Engineer: The target is a DUF4440 domain-containing protein from Sphingomonadaceae, possibly just one domain of it, and the binder is a nanobody.

Target sequence: MWEQEQAYWQAKVGQDNAVYQQLWHPAFVGWPCGFKEPVSIRPPLMVPDAVKRSYVMDTKAATEAPNLVTVFYHVRETDVLPDGKVEIIDNDITHTWVPTPAGWKIISGMCKQHDQAAH

Starting nanobody: QVQLVESGGGLVQAGGSLRLSCAASGFTFSMFDMGWYRQAPGKEREFVAAINSRSGRTYYADSVKGRFTISRDNAKNTVYLQMNSLKPEDTAVYYCAVVDSPNVTDVGGIDYWGQGTQVTVSS

Structure prediction before any mutation:
Amino acid sequence: MWEQEQAYWQAKVGQDNAVYQQLWHPAFVGWPCGFKEPVSIRPPLMVPDAVKRSYVMDTKAATEAPNLVTVFYHVRETDVLPDGKVEIIDNDITHTWVPTPAGWKIISGMCKQHDQAAH
Amino acid sequence: QVQLVESGGGLVQAGGSLRLSCAASGFTFSMFDMGWYRQAPGKEREFVAAINSRSGRTYYADSVKGRFTISRDNAKNTVYLQMNSLKPEDTAVYYCAVVDSPNVTDVGGIDYWGQGTQVTVSS
């Protein structure tokens, strides 16, 4: 299922909101980074002020059951801003994907922020 | 629960000023770009202004550039719209939103809206 997770991240760093919007199941409930409680609508695709965005996933694990796959991973996002500053964001992510007639969709997930702002 | 609560609307004479506020809760305000949008009667909701969470860079619709100023106060979880030199065509309901598109004028993808505050500019 890592091809689906890669497509999710390619939409995010490519800032393709049309593709991003189509990845979410209408019954989604999750707890994305930056929210103080679970939400039942998809998390926003952050408006990029970055001139370049990239990502690396590692520490991957997945489990599969009939009609669902759950992935777990660490992701490092690297953003280059217009003034030349580089921002690095580290999160631990889980997404649960289910099949639909329109393809695989994210039905749940959670983000754990790495609280390492003082590098 | 994510909440966006606009305030500061009202009736004002042409040439006057208003300051709108949007109090945000339920999310880490400093992580998200914020924007103002407006809808006049019988029209589609349109972009007014946006402010980036990281750089603080601001974006304006051409129709308001030089007259409106967006700002944010992360300590108060609040985004502001200072509206100067108001015109009757600025009459609309003004909405605060979490911006979620690379093109800030694309309202179709935005899911997090306030209830809106009415601004009426009389001639």
């Amino acid at each position: 299922m890592w091809e689906q997770e890669q497509a999710y991240w390619q939409a995010k760093v490519g800032q393709d909101n049309a593709v991003y919007q189509q990845l979410w199941h209408p019954a989604f409930v999750g707890w994305p980074c930056g929210f103080k409680e679970p939400v039942s609508i998809r998390p926003p695709l952050m408006v990029p002020d970055a001139v370049k965005r990239s990502y690396v996933m590692d520490t991957k694990a997945a489990t599969e059951a009939p009609n669902l796959v759950t992935v777990f991973y660490h992701v490092r996002e690297t953003d280059v801003l217009p003034d030349g500053k580089v921002e690095i964001i580290d999160n631990d992510i889980t997404h649960t994907w289910v099949p639909t007639p329109a393809g695989w969709k994210i039905i749940s997930g959670m983000c754990k922020q790495h609280d390492q702002a003082a590098h | 629960q994510v909440q966006l609560v606009e305030s500061g609307g009202g009736l004002v004479q042409a040439g006057g000023s208003l300051r709108l506020s949007c109090a945000a809760s339920g999310f880490t305000f400093s992580m998200f770009d914020m924007g103002w949008y407006r809808q006049a009667p019988g029209k589609e909701r349109e972009f007014v202004a946006a402010i980036n969470s990281r750089s603080g860079r601001t974006y304006y619709a051409d129709s308001v550039k030089g007259r409106f100023t967006i700002s944010r106060d992360n300590a108060k979880n609040t985004v502001y719209l200072q509206m100067n030199s108001l015109k009757p065509e600025d009459t609309a309901v003004y909405y605060c939103a979490v911006v979620d598109s690379p093109n800030v004028t694309d309202v179709g993808g935005i899911d997090y809206w306030g209830q809106g505050t009415q601004v009426t500019v009389s001639s």

Where does the nanobody sit?

Analyst: Mostly on target loops. CDR1 lies along target C33 to K36, CDR2 faces the acidic D49, D79 and E87, and CDR3 covers much of I41 to V47. Numbering runs sequentially along each chain, without an antibody scheme. All structures and binding changes here are computed predictions rather than laboratory measurements.

Engineer: With that design as the baseline, what happens with F to I at position 32 and V to I at position 99?

Analyst: The modelled interaction gets weaker. Binder F32 in CDR1 rests against target G34, F35, P44 and M46, while V99 in CDR3 touches target V47. The variant cannot be placed reliably, so its contacts are unknown. Isoleucine may cover that patch less well than a flat ring, but either replacement could be responsible.

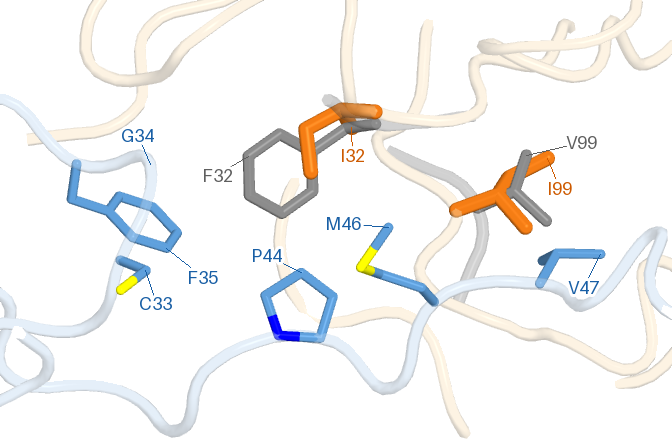
F to I at 32 and V to I at 99 on the earlier pose near target F35, P44, M46 and V47, with old side chains gray, new ones orange and target residues blue. These views use one predicted model apiece and draw its polar contacts as dashes; a bond that most other predictions lack is treated as absent in the text.

Engineer: What about F to L at position 32 with R to Y at position 54?

Analyst: Predicted binding weakens, and the pose is uncertain. Binder R54 in CDR2 forms salt bridges with target D79 and E87, which neutral tyrosine cannot do. Leucine also removes the ring at 32, so there are two plausible causes.

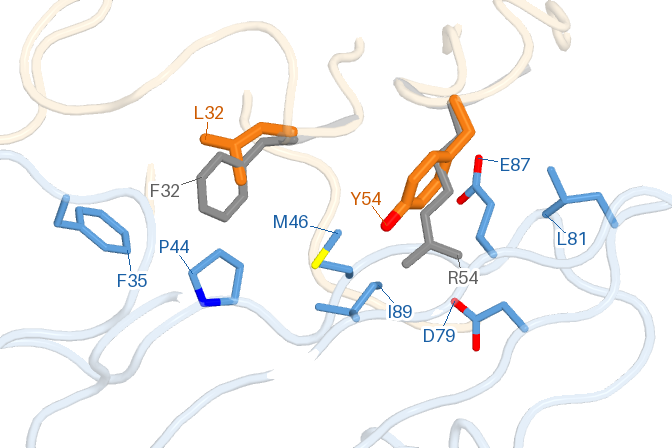
F to L at 32 and R to Y at 54 on the earlier pose, near target F35, M46, D79 and E87.

Engineer: And R to K at position 54, S to D at 55, D to T at 100 and D to E at 111?

Analyst: This variant has a weaker modelled interaction and no dependable placement. Lysine and glutamate preserve their charges, but threonine cannot keep binder D100's salt bridge to target R42. Binder S55 hydrogen-bonds to target D49, so an aspartate there may be repelled.

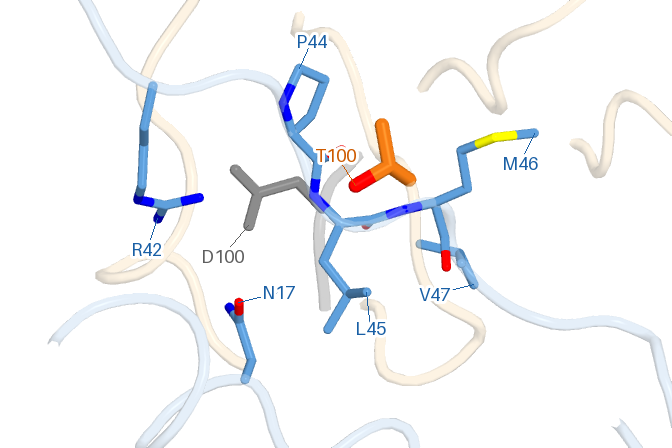
D to T at 100 on the earlier pose, near target N17, R42 and P44.

Engineer: Suppose we take G to R at position 26, F to W at 32, V to L at 99 and D to R at 100?

Analyst: The predicted interaction weakens, with the docking unresolved. Binder G26 bonds to target K36 through the backbone, and D100 pairs with target R42, so both arginines could face like charges. Tryptophan and leucine also add bulk at existing nonpolar contacts. The starting design remains the baseline.

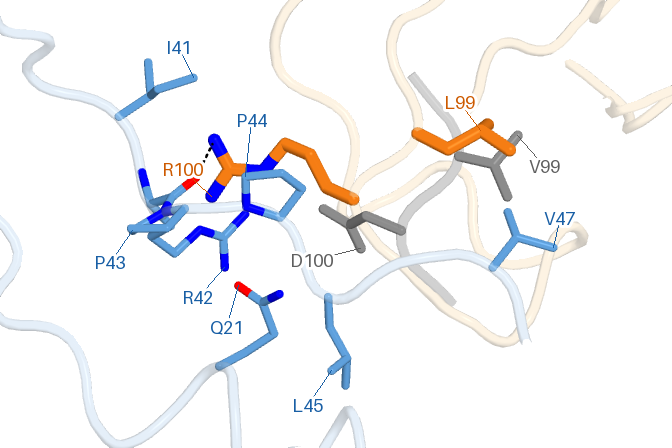
D to R at 100 and V to L at 99, near target R42, P44 and V47.

Engineer: How about G to F at position 26 and P to G at position 102?

Analyst: The modelled interaction gets much stronger, and this becomes the baseline. Binder F26 keeps the same backbone bond to target K36. In CDR3, P102 touches target Q15, whereas G102 and its neighbor S101 form backbone hydrogen bonds with target L45. Binder D100 loses its bond to target N17, and Y112 its bond to I41. Glycine has flexibility and a backbone NH that proline lacks, which may let the loop settle against L45, though the replacements are not separated.

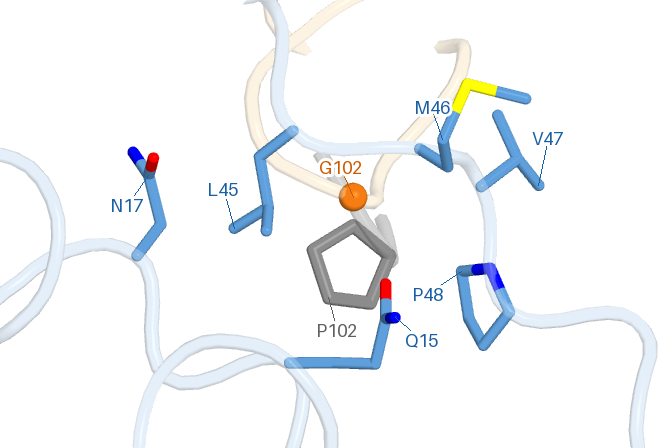
P to G at 102, near target Q15, N17 and L45.

Engineer: What do F to L at position 27 and N to R at position 52 do?

Analyst: They weaken the modelled interaction. Binder L27 touches target F35, as phenylalanine does. R52 keeps asparagine's contact with target D49 and adds a hydrogen bond to the target V47 backbone. However, binder D33 loses its own bond to V47, and R54 loses close contact with target D79. The longer side chain may be displacing its neighbors.

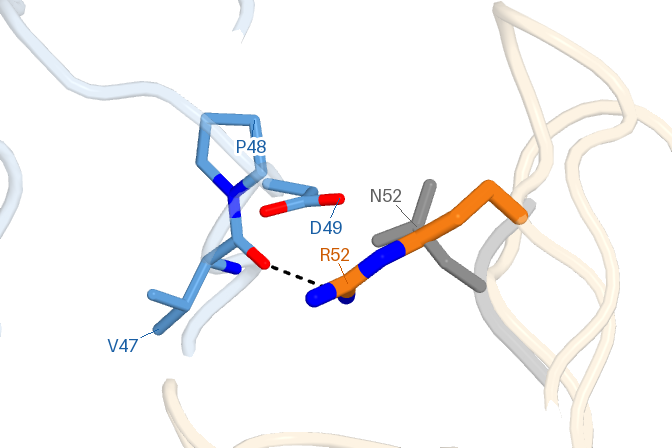
N to R at 52, near target V47, P48 and D49.

Engineer: And T to Q at position 28 with D to L at position 33?

Analyst: Predicted binding is far weaker, with no trustworthy pose. In the baseline, binder T28 nestles against target G34 and hydrogen-bonds to G34 and K36. Binder D33 touches target M46 and bonds to the V47 backbone. Leucine's side chain cannot hydrogen-bond, and glutamine may be too long for threonine's place.

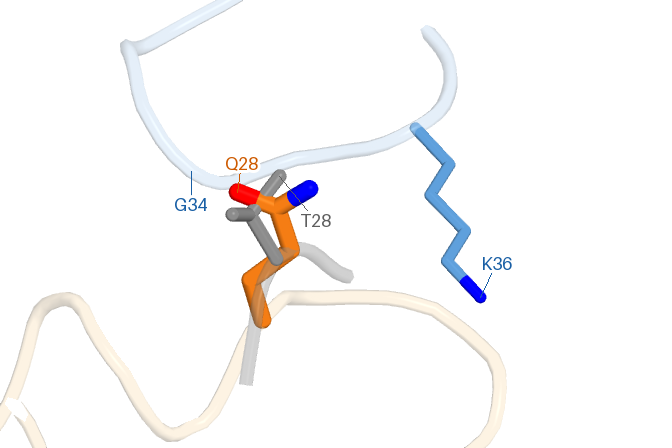
T to Q at 28, near target G34 and K36.

Engineer: What about R to L at position 57 and D to Y at position 111?

Analyst: The modelled interaction weakens. Binder L57 still touches target D49 but lacks arginine's salt bridge, and binder S55 loses its hydrogen bond to D49 too. Y111 touches target I41 just as aspartate does. Reduced polar pairing around D49 is a plausible cause.

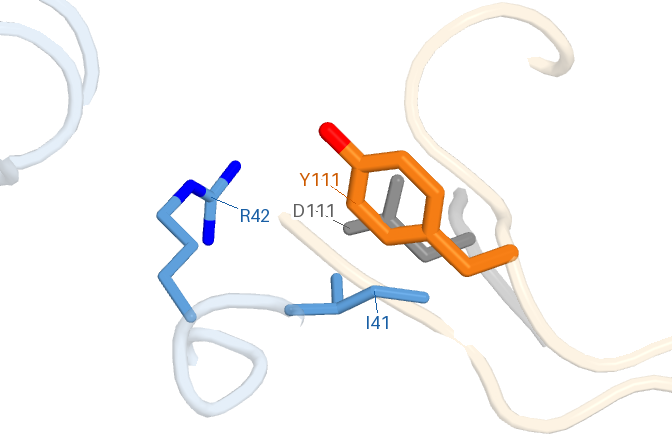
D to Y at 111, near target I41 and R42.

Engineer: How does D to N at position 33 fare with G to S at position 102?

Analyst: There is a large drop in predicted binding. Binder N33 retains the bond to target V47 but loses aspartate's close fit against M46 and V47. S102 touches target Q15, and binder positions 100 to 102 all lose their hydrogen bonds to target L45. Even a small side chain at 102 may disturb that backbone pairing.

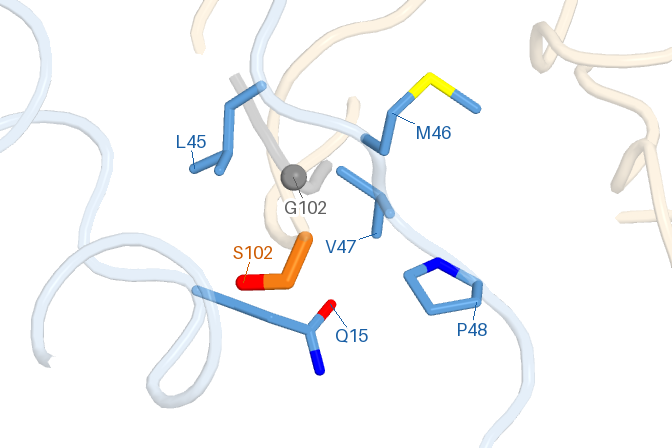
G to S at 102, near target Q15 and L45.

Engineer: And F to V at position 27 with R to T at position 54?

Analyst: The modelled interaction gets much weaker, and the placement is unreliable. Valine offers target F35 less surface than binder F27 does. Threonine, short and neutral, cannot reproduce R54's salt bridges to target D79 and E87. Either loss could matter.

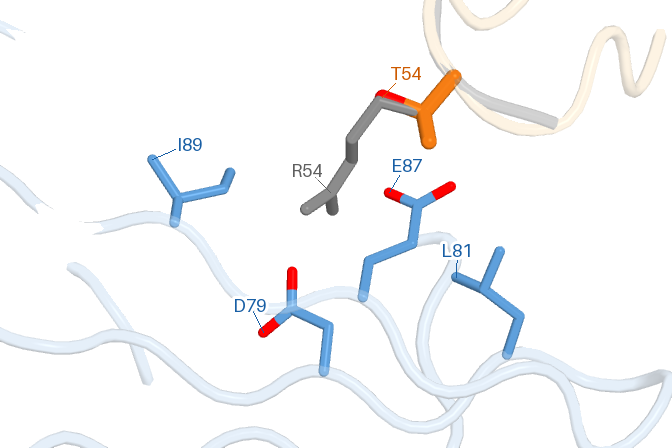
R to T at 54 on the earlier pose, near target D79 and E87.

Engineer: What if we pair F back to G at position 26 with N to R at position 52?

Analyst: The result is a weaker modelled interaction. Binder G26 keeps the backbone bond to target K36, and R52 touches target D49 as asparagine does. Binder D33 again loses its bond to target V47, and R54 its close contact with D79. Both variants with R52 share these losses, which suggests a local rearrangement.

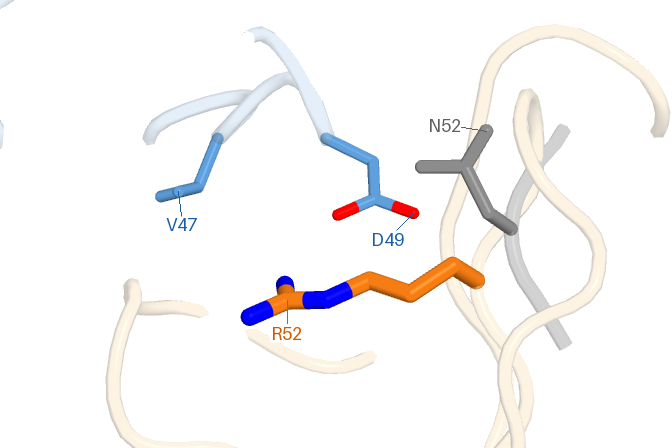
N to R at 52, near target V47 and D49.

Engineer: What about M to Y at position 31, N to T at 52, D to N at 100 and S to T at 101?

Analyst: Predicted binding falls sharply, and the pose is unresolved. Binder M31 lies against target C33 and G34, N52 touches D49, D100 pairs with R42, and S101 bonds to N17 and L45. A rigid tyrosine or branched threonine might crowd these contacts, and asparagine removes a salt bridge, but no single cause can be picked out.

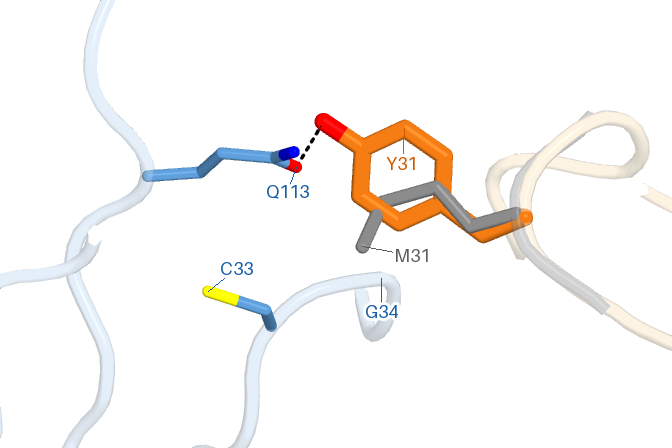
M to Y at 31, near target C33, G34 and Q113.

Engineer: And F to G at position 26, F to L at 27, N to R at 52 and D to N at 100?

Analyst: Together they strengthen the modelled interaction, and all are carried into the baseline. Binder G26 keeps its bond to target K36, L27 only grazes F35, and R52 touches D49 and bonds to the V47 backbone. N100 stays against target P44 but gives up the R42 salt bridge and the L45 bond. Binder G102 and D33 also lose their hydrogen bonds. In exchange, binder G109 bonds to target Q21, D111 settles against R42, and Y112 bonds to I41. Neutralizing position 100 may let CDR3 reseat, but each replacement also appears in a weaker variant, so the benefit seems to depend on the combination.

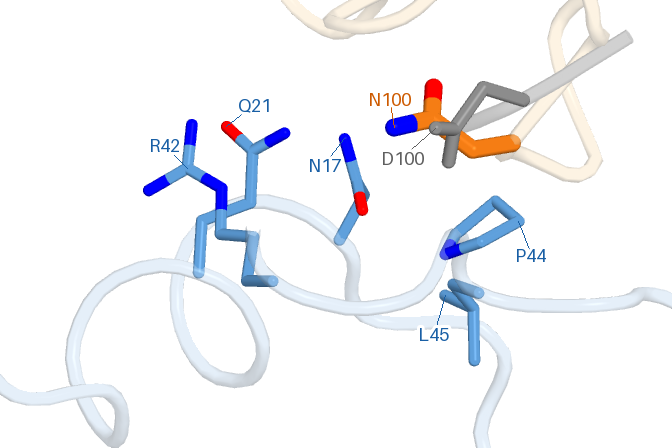
D to N at 100, near target R42, P44 and L45.

Engineer: What happens with D to N at position 33 and G to N at position 102?

Analyst: The modelled interaction gets weaker. Binder D33 and G102 only skim the target in this baseline, whereas N33 hydrogen-bonds to the target V47 backbone and N102 to Q15. These added bonds do not explain the decline. Losing glycine's flexibility is one possibility, though both variants that replace G102 also carry N33.

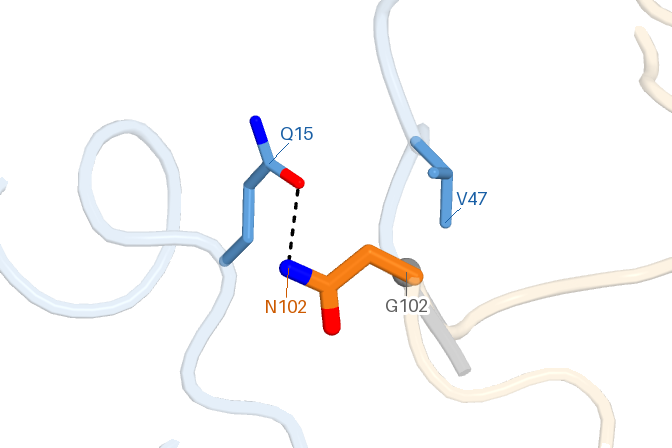
G to N at 102, near target Q15 and V47.

Engineer: And Y to S at position 59 with D to N at position 106?

Analyst: Predicted binding gets stronger, so both replacements join the baseline. Binder position 59 has no lasting target contact before or after, and either residue at 106 just brushes target N17. Elsewhere, binder S101 gains a bond to the target V47 backbone and N103 to the Q15 backbone, while R54 loses its D79 salt bridge and R52 approaches the like-charged target R53. The effect appears indirect, perhaps through loop shape.

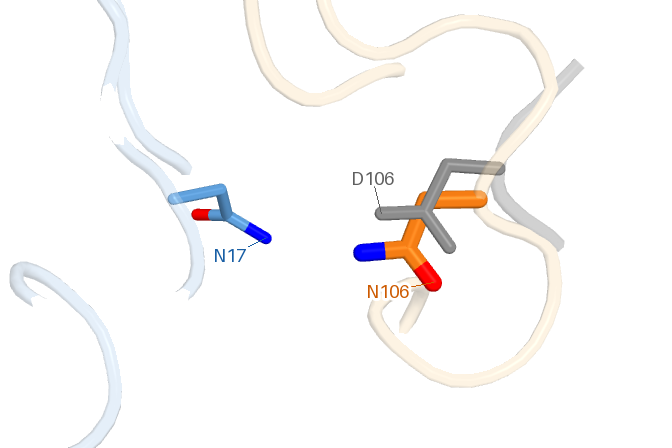
D to N at 106, near target N17.

Engineer: Which design is best overall?

Analyst: That last variant, with a confidently predicted interface and a much stronger modelled interaction than the start. It differs from the start at L27, R52, S59, N100, G102 and N106.

Final nanobody: QVQLVESGGGLVQAGGSLRLSCAASGLTFSMFDMGWYRQAPGKEREFVAAIRSRSGRTSYADSVKGRFTISRDNAKNTVYLQMNSLKPEDTAVYYCAVVNSGNVTNVGGIDYWGQGTQVTVSS

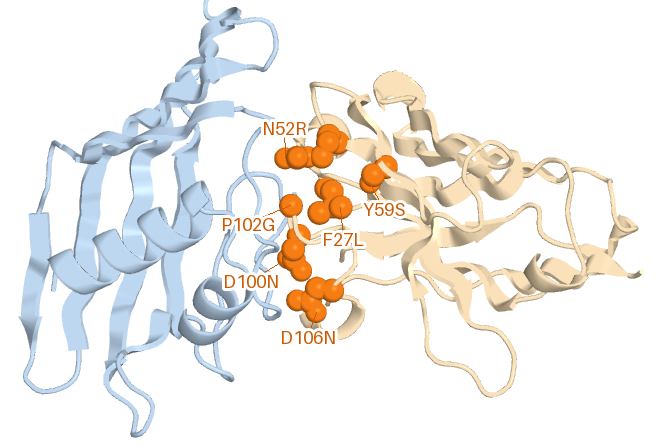
The final complex, with the target pale blue, the binder pale orange and side chains that differ from the start as orange spheres.

Engineer: So what does this target want from a binder?

Analyst: The predictions favor nonpolar cover for target F35, P44 and M46, supplied by binder V2, L27, M31, V98 and the aromatic F32 and Y112. Binder G26 and T28 add backbone bonds to target K36 and G34. Target D49 suits positive charges and hydrogen-bond donors, here binder R52, S55 and R57, while target R42 pairs with binder D111. In CDR3, the predictions favor small polar residues, N100, S101 and N103, bonding to the backbone of target L45, V47 and Q15, with glycine at 102.

They argue against replacing binder F32 or G102, and against putting an acid or a hydrophobic residue in place of D49's partners. Every variant replacing binder D33 or R54 is also predicted to be weaker, although neither holds a steady contact in the final design. All these replacements come in groups, so the evidence supports combinations more firmly than individual residues.